User: An arginine on one strand of my target, a bacterial DUF1292 domain-containing protein, lies against a phenylalanine and a tryptophan of my nanobody.

The target sequence: MAKKSKEQSFALCIENKECEDLEKRKIYRVLPDDEATQEGYLRIVDDSGEDYLYPESYFVLVELPREAQDALQIAS

The starting nanobody: QLQLVESGGGLVQAGGSLRLSCTASGSAFLMGWFRQGPGKEREFVAVIVVSNGRTYYVDSVKGRFTISRDNAKNTLYLQMNSLKSEDTAVYYCAALTLESGDFDYWGKGTRVTVSS

Predicted starting complex, target first:
Amino acid sequence: MAKKSKEQSFALCIENKECEDLEKRKIYRVLPDDEATQEGYLRIVDDSGEDYLYPESYFVLVELPREAQDALQIAS
Amino acid sequence: QLQLVESGGGLVQAGGSLRLSCTASGSAFLMGWFRQGPGKEREFVAVIVVSNGRTYYVDSVKGRFTISRDNAKNTLYLQMNSLKSEDTAVYYCAALTLESGDFDYWGKGTRVTVSS
Repeated sequence: MAKKSKEQSFALCIENKECEDLEKRKIYRVLPDDEATQEGYLRIVDDSGEDYLYPESYFVLVELPREAQDALQIAS
Repeated sequence: QLQLVESGGGLVQAGGSLRLSCTASGSAFLMGWFRQGPGKEREFVAVIVVSNGRTYYVDSVKGRFTISRDNAKNTLYLQMNSLKSEDTAVYYCAALTLESGDFDYWGKGTRVTVSS
């Protein structure tokens, strides 16, 4: 449904075993990928700016206000 | 500069309850609780989104812990029920601001010991 979104899903990294590209306690942008989610993965934009699949158990999904989303875009 | 001060830790028996508080000197986008048990790395416990009040928890505490916030007092709470020995840890209040997209501000921590 088209509820005007001031928020977007982000992933707080809580685990990074064998994933040297992830930093714990850092927020990453999540791209929609229903097939990945159904298989237990999230499509994450990492620090390289590219997206990859990581286990969903490595993250907590959060919704951030627009101001945070804008700032995180600039910082990454 | 954001300052965070925790309180409310202590010794409690398994099955008991405890409420932690964290007073913040300013605004953040996310506020949350992390904990560090003996010989372990600091781990995520719970986070609240300041603007809309949504909350998120690590699976091991779902249904037992409740994070909440009093906007007027700029105070974060963690209500911990049905405590288990594995909940023994130093609990840290933390905040994420616009600067880096990381939890960059941390309190000194408050110790929670759950005896069985």

How do they meet?

Model: All structures and binding outcomes here are computational estimates, with nothing measured. Numbering runs sequentially along each chain, without an antibody scheme. That arginine is the target's R25, flanked by binder F34 and W106. Binder F44, Y56, L96 and F103 cover a hydrophobic target surface that includes L12, I27, V60 and V62, while binder F29 and L98 reach the target's helix at A68. Each trial is compared with the parent, the best design so far.

User: Is L30N in the binder harmful or helpful?

Model: Harmful, the prediction suggests. L30 rests against the target's I27, and with asparagine no reliable binding arrangement emerges. A polar amide probably suits that greasy neighbor poorly.

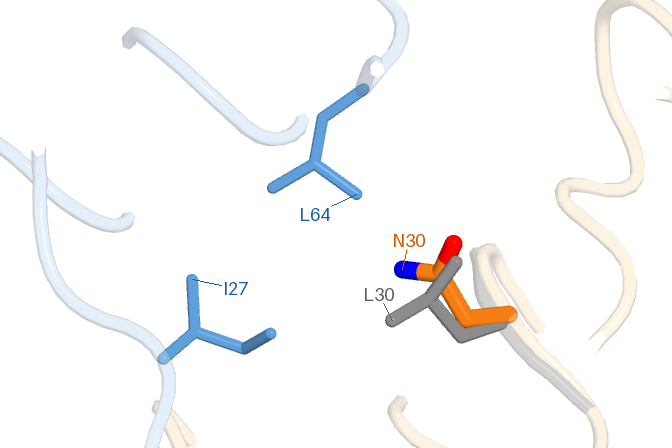
L30N overlaid on the parent's pose, with the old side chain gray, the new one orange, and target I27 and L64 blue. Each close-up shows one of several predicted models, with close polar atoms joined by dashes; the text goes by what most predictions agree on, which may be fewer bonds.

User: Does F29L help or hurt?

Model: It is predicted to help, and becomes the parent. Phenylalanine lies against target P65 and A68, whereas leucine meets A68 and L72, perhaps fitting the helix more comfortably. Elsewhere, binder F103 gains a backbone hydrogen bond with target R25, and binder R54 loses its salt bridge to target E63.

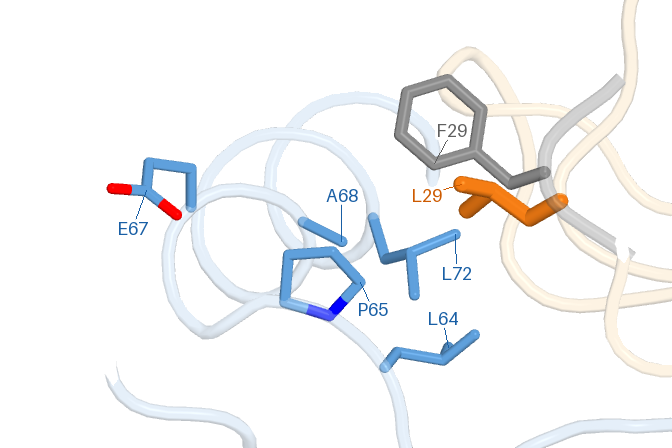
F29L beside target L64, P65, E67, A68 and L72.

User: Which way does E99I shift affinity?

Model: Neither way; predicted affinity is about unchanged, so the parent stays. Glutamate only grazes target A75, and isoleucine finds no lasting partner.

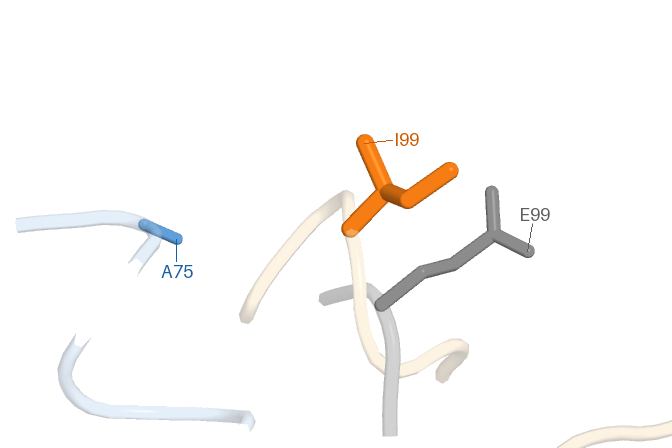
E99I near target A75.

User: Would L29N/F103R make binding worse or better?

Model: Far worse, as modelled. In the parent, L29 meets target A68 and L72, and F103 covers target L12 and R25. The variant cannot be placed reliably. Both substitutions put polar groups at packing positions, but this trial cannot divide the blame.

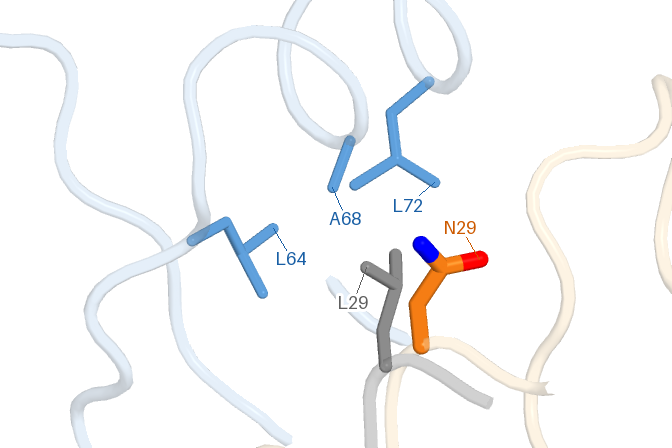
L29N with target L64, A68 and L72.

User: Is F103Q alone harmful or helpful?

Model: Very harmful, by prediction. Without the ring against target L12 and R25, no dependable complex appears. Glutamine could still offer the same backbone hydrogen bond, so the loss probably lies in side-chain packing.

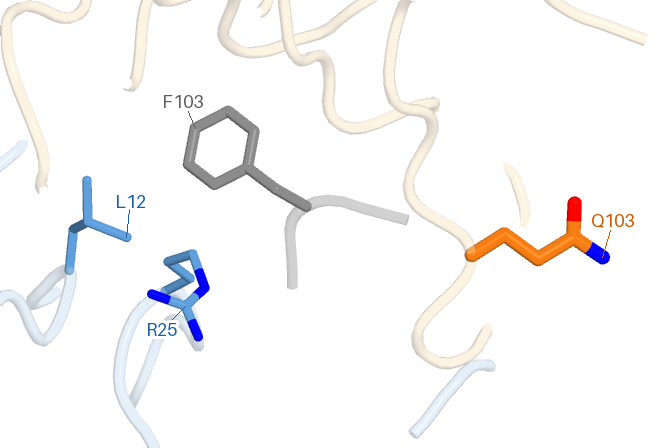
F103Q overlaid on the parent's pose, with target L12 and R25.

User: Does V47Y help or hurt?

Model: It is expected to hurt badly. Valine has no consistent target contact, and the tyrosine variant has no trustworthy pose, so contacts do not explain this. The large ring might crowd neighboring residues.

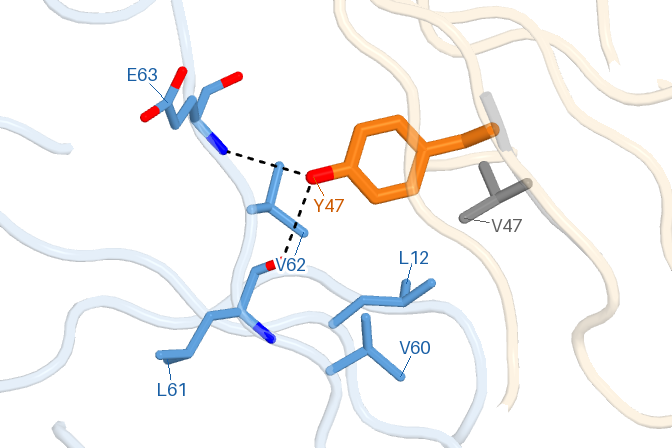
V47Y near target L12 and V60 through E63.

User: Predict how Y56M shifts affinity.

Model: Downward; computed affinity drops. Tyrosine spreads over target V60, L61 and V62, while methionine leaves the binder's placement uncertain. A flexible chain may be a poor replacement for a broad, flat ring.

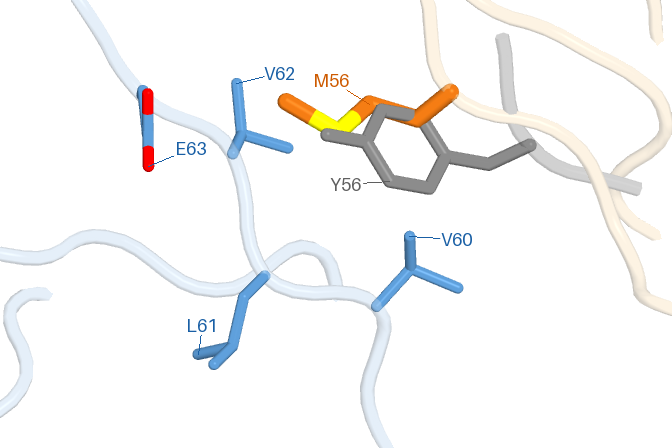
Y56M beside target V60 through E63.

User: Hypothetically, would V49I make binding worse or better?

Model: Worse, in the prediction. Valine sits against target L64, and isoleucine yields no convincing complex. Both are hydrophobic and branched, which suggests there is little room for an extra carbon.

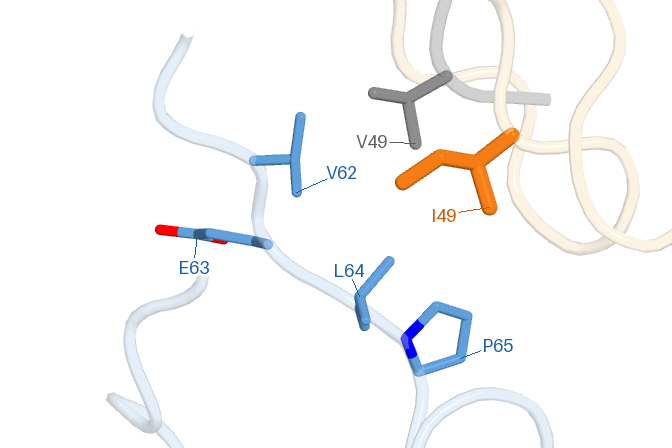
V49I with target V62 through P65.

User: Is L29V/N52K harmful or helpful?

Model: Harmful, as computed. Valine keeps target A68 but loses L72. N52 skims target E7 and E63, yet lysine pairs with neither acid and merely brushes P65. Binder V49 gains target P65 and binder R54 regains its E63 salt bridge, but the backbone bond between binder F103 and target R25 disappears. Either substitution could be responsible.

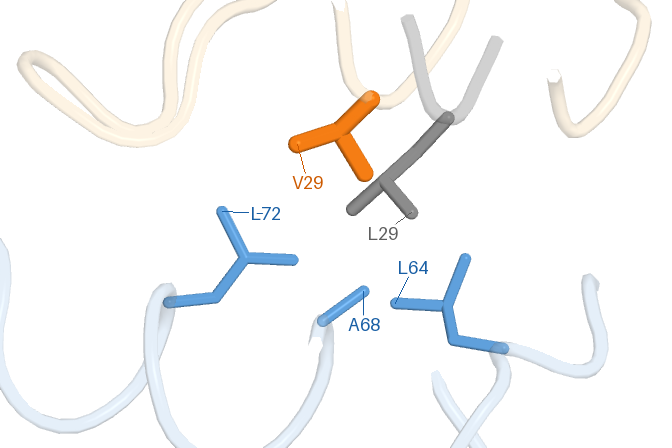
L29V beside target L64, A68 and L72.

User: Does L29M help or hurt?

Model: Neither, by prediction, so leucine stays. Methionine keeps target A68 and loses L72, while binder L30 settles against target I27. Reaching L72 therefore seems dispensable.

User: Before settling on that comparison, which way does L30W/L96V shift affinity?

Model: Sharply downward, the modelling suggests. L96 rests on target I27, and L30 now lightly contacts target I27, V62 and L64. The variant finds no reliable placement. Tryptophan may be too bulky, valine too short, or both.

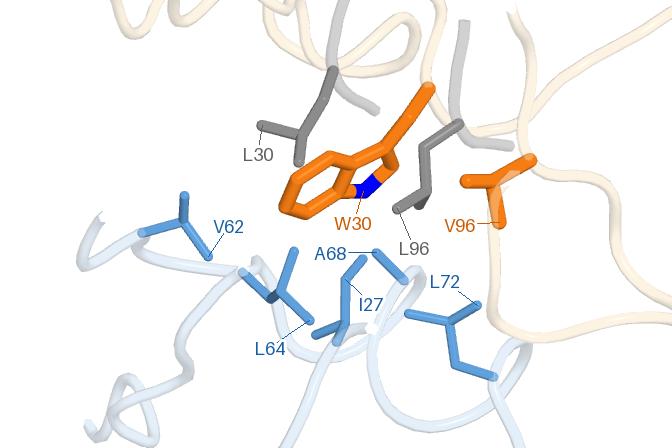
L30W/L96V with target I27, V62, L64, A68 and L72.

User: Against that same parent, then, is L29M worse or better?

Model: Neither better nor worse, as modelled. With target A68 still covered, a flexible hydrophobic chain of similar size apparently serves about as well as leucine. The parent still carries only F29L.

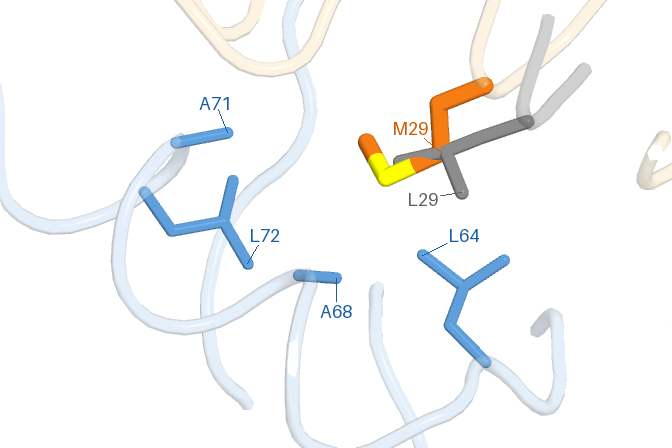
L29M beside target L64, A68, A71 and L72.

User: Would D102S make binding worse or better?

Model: Far better, by prediction, and it joins the parent. Aspartate leans on target K26 but sits close to the like-charged target E23. Serine keeps the K26 contact and plausibly relieves the repulsion. Binder R54 also comes to rest against target E63.

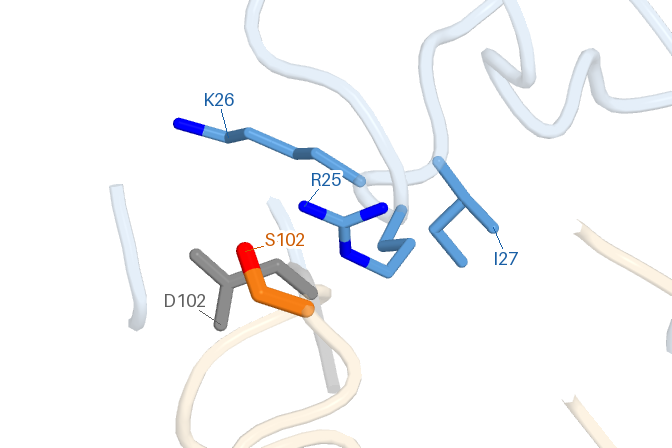
D102S near target R25, K26 and I27.

User: Is F103Q harmful or helpful in this new parent?

Model: Again predicted to be very harmful. F103 still covers target L12 and R25, and glutamine again gives no credible pose. The gain at the neighboring position apparently cannot compensate for losing the ring.

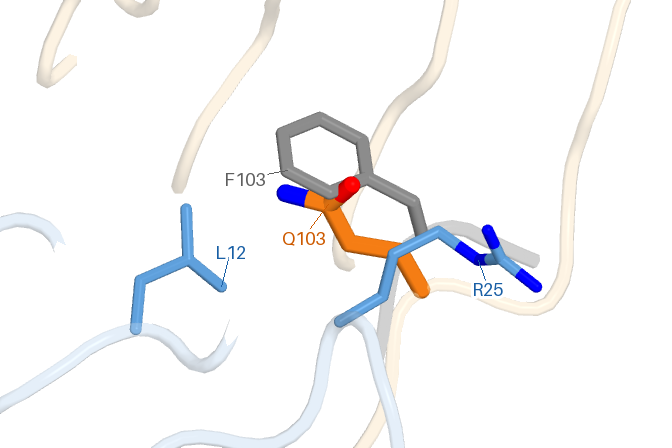
F103Q with target L12 and R25.

User: Does S51G/L98P help or hurt?

Model: It helps in the model, and both carry forward. Position 51 grazes target P65 before and after. L98 contacts target A68, A71 and L72, while proline keeps only A71. Binder L29 moves from target L64 to A71 and L72, binder L30 gains target I27, and binder N52 and R54 let go of target E7. Altered loop shape may be the reason, though neither substitution can be credited alone.

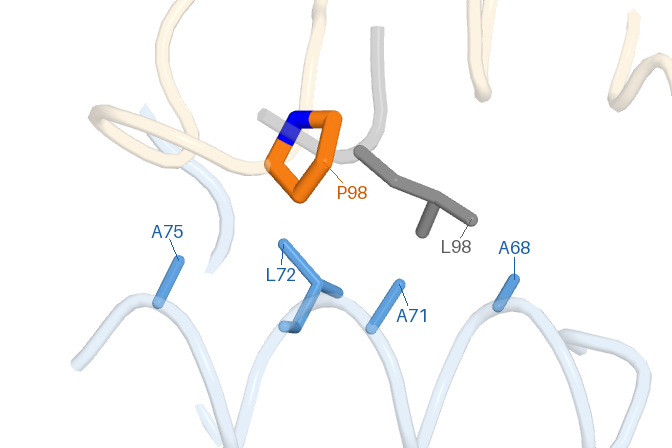
L98P beside target A68, A71, L72 and A75.

User: In which direction does T97N move affinity?

Model: Upward; expected affinity rises, making this the parent. Neither side chain steadily touches the target, so the effect is probably indirect. Binder P98 gains a backbone hydrogen bond with target Q73, binder L30 trades target I27 for L64, and binder V49 reaches target P65. Binder L29 releases target A71 and L72.

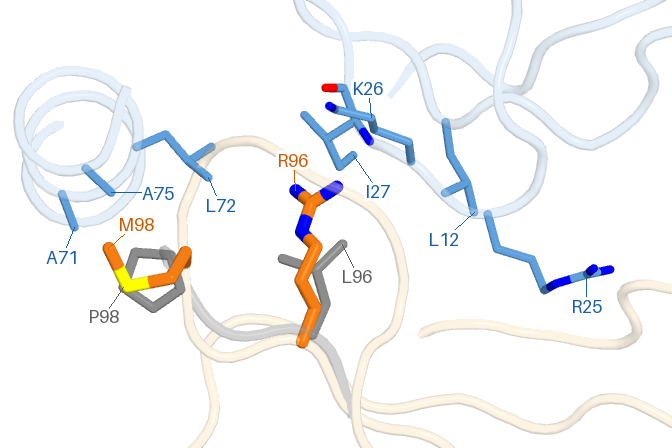
The separate substitutions L96R/P98M overlaid on their parent's pose, with target L12, R25, I27 and A71.

User: Made just before T97N, on the parent with S51G/L98P, would L96R/P98M bind worse or better?

Model: Far worse, as computed, so it is not carried forward. L96 lies against target I27 and P98 against target A71, and the variant has no dependable pose. A charge beside I27 may be costly, or losing proline may loosen the loop. T97N instead leaves both of those residues in place.

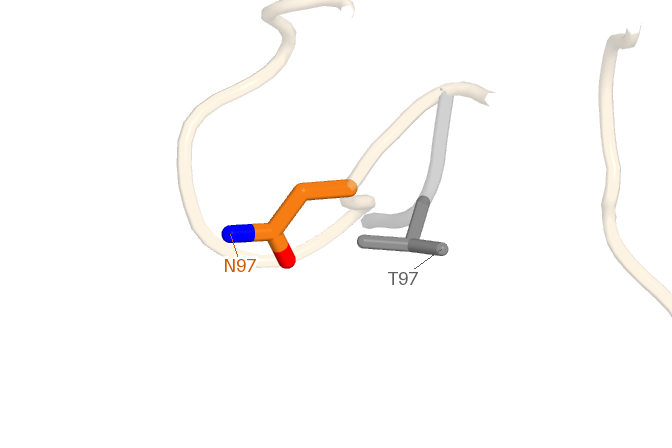
T97N, with no target residue near enough to draw.

User: With T97N in the parent, is S100D/G101F harmful or helpful?

Model: Very harmful, by prediction. Position 100 only brushes target K26 either way. Phenylalanine keeps glycine's backbone bond to target I27 and adds packing against K26, I27, L72 and I74. Binder L29 regains target A71 and L72, and binder R54 regains target E7, but binder P98 and E99 lose target Q73. The contacts hardly explain so large a drop; loop strain from either substitution might.

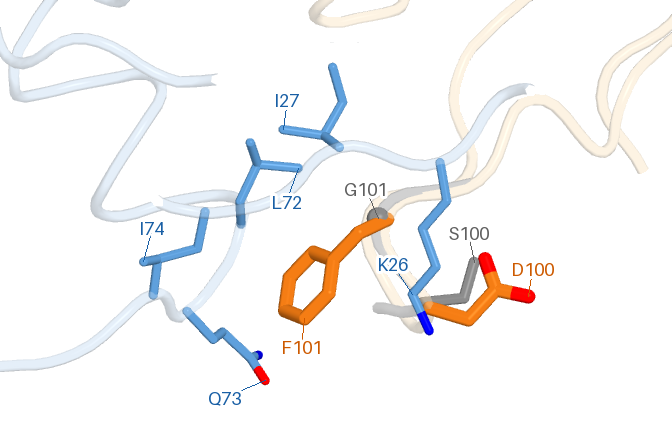
S100D/G101F with target K26, I27, L72, Q73 and I74.

User: Does S102K help or hurt?

Model: Neither, as modelled, so serine stays. Serine now only skims target E23, R25 and K26, whereas lysine forms a salt bridge with E23 and leans on K26. Among other shifts, binder R54 swaps its salt bridge from target E63 to E7. Removing the negative charge at 102 seems to matter more than adding a positive one.

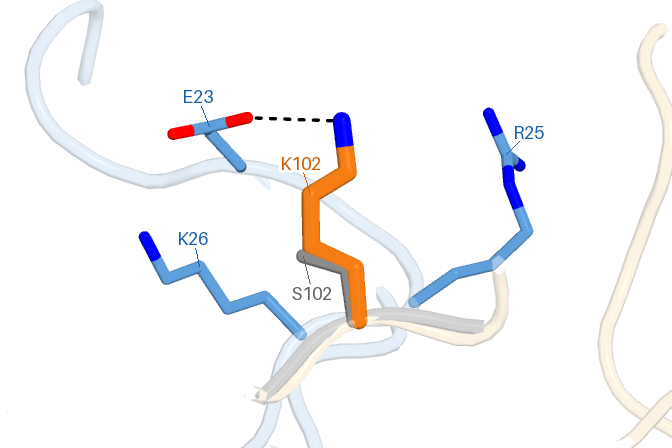
S102K beside target E23, R25 and K26.

User: Which design comes out best?

Model: The one carrying F29L/S51G/T97N/L98P/D102S, which has a confidently modelled interface and is predicted to bind far better than the start.

Its sequence: QLQLVESGGGLVQAGGSLRLSCTASGSALLMGWFRQGPGKEREFVAVIVVGNGRTYYVDSVKGRFTISRDNAKNTLYLQMNSLKSEDTAVYYCAALNPESGSFDYWGKGTRVTVSS

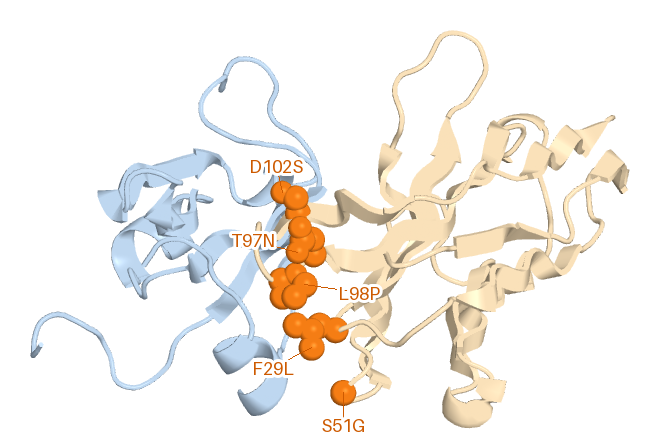
The final complex, with the target pale blue, the binder pale orange and the changed side chains as orange spheres.

User: What does this target want from a binder?

Model: The predictions favor aromatic rings at binder 103, over target L12 and R25, and at binder 56, over target V60 and V62. Binder F34, F44 and W106 add packing and E41 pairs with target K24, though no trial tests them. Moderately sized hydrophobic side chains suit the rest of the binder's face: leucine or methionine at 29, leucine at 30, valine at 49 and probably leucine at 96.

They also favor a non-acidic residue at binder 102, near target E23, along with asparagine at 97 and the pairing of G51 with P98. They disfavor polar replacements at 30 and 103, extra bulk at 47 and 49, and S100D/G101F despite its added contacts.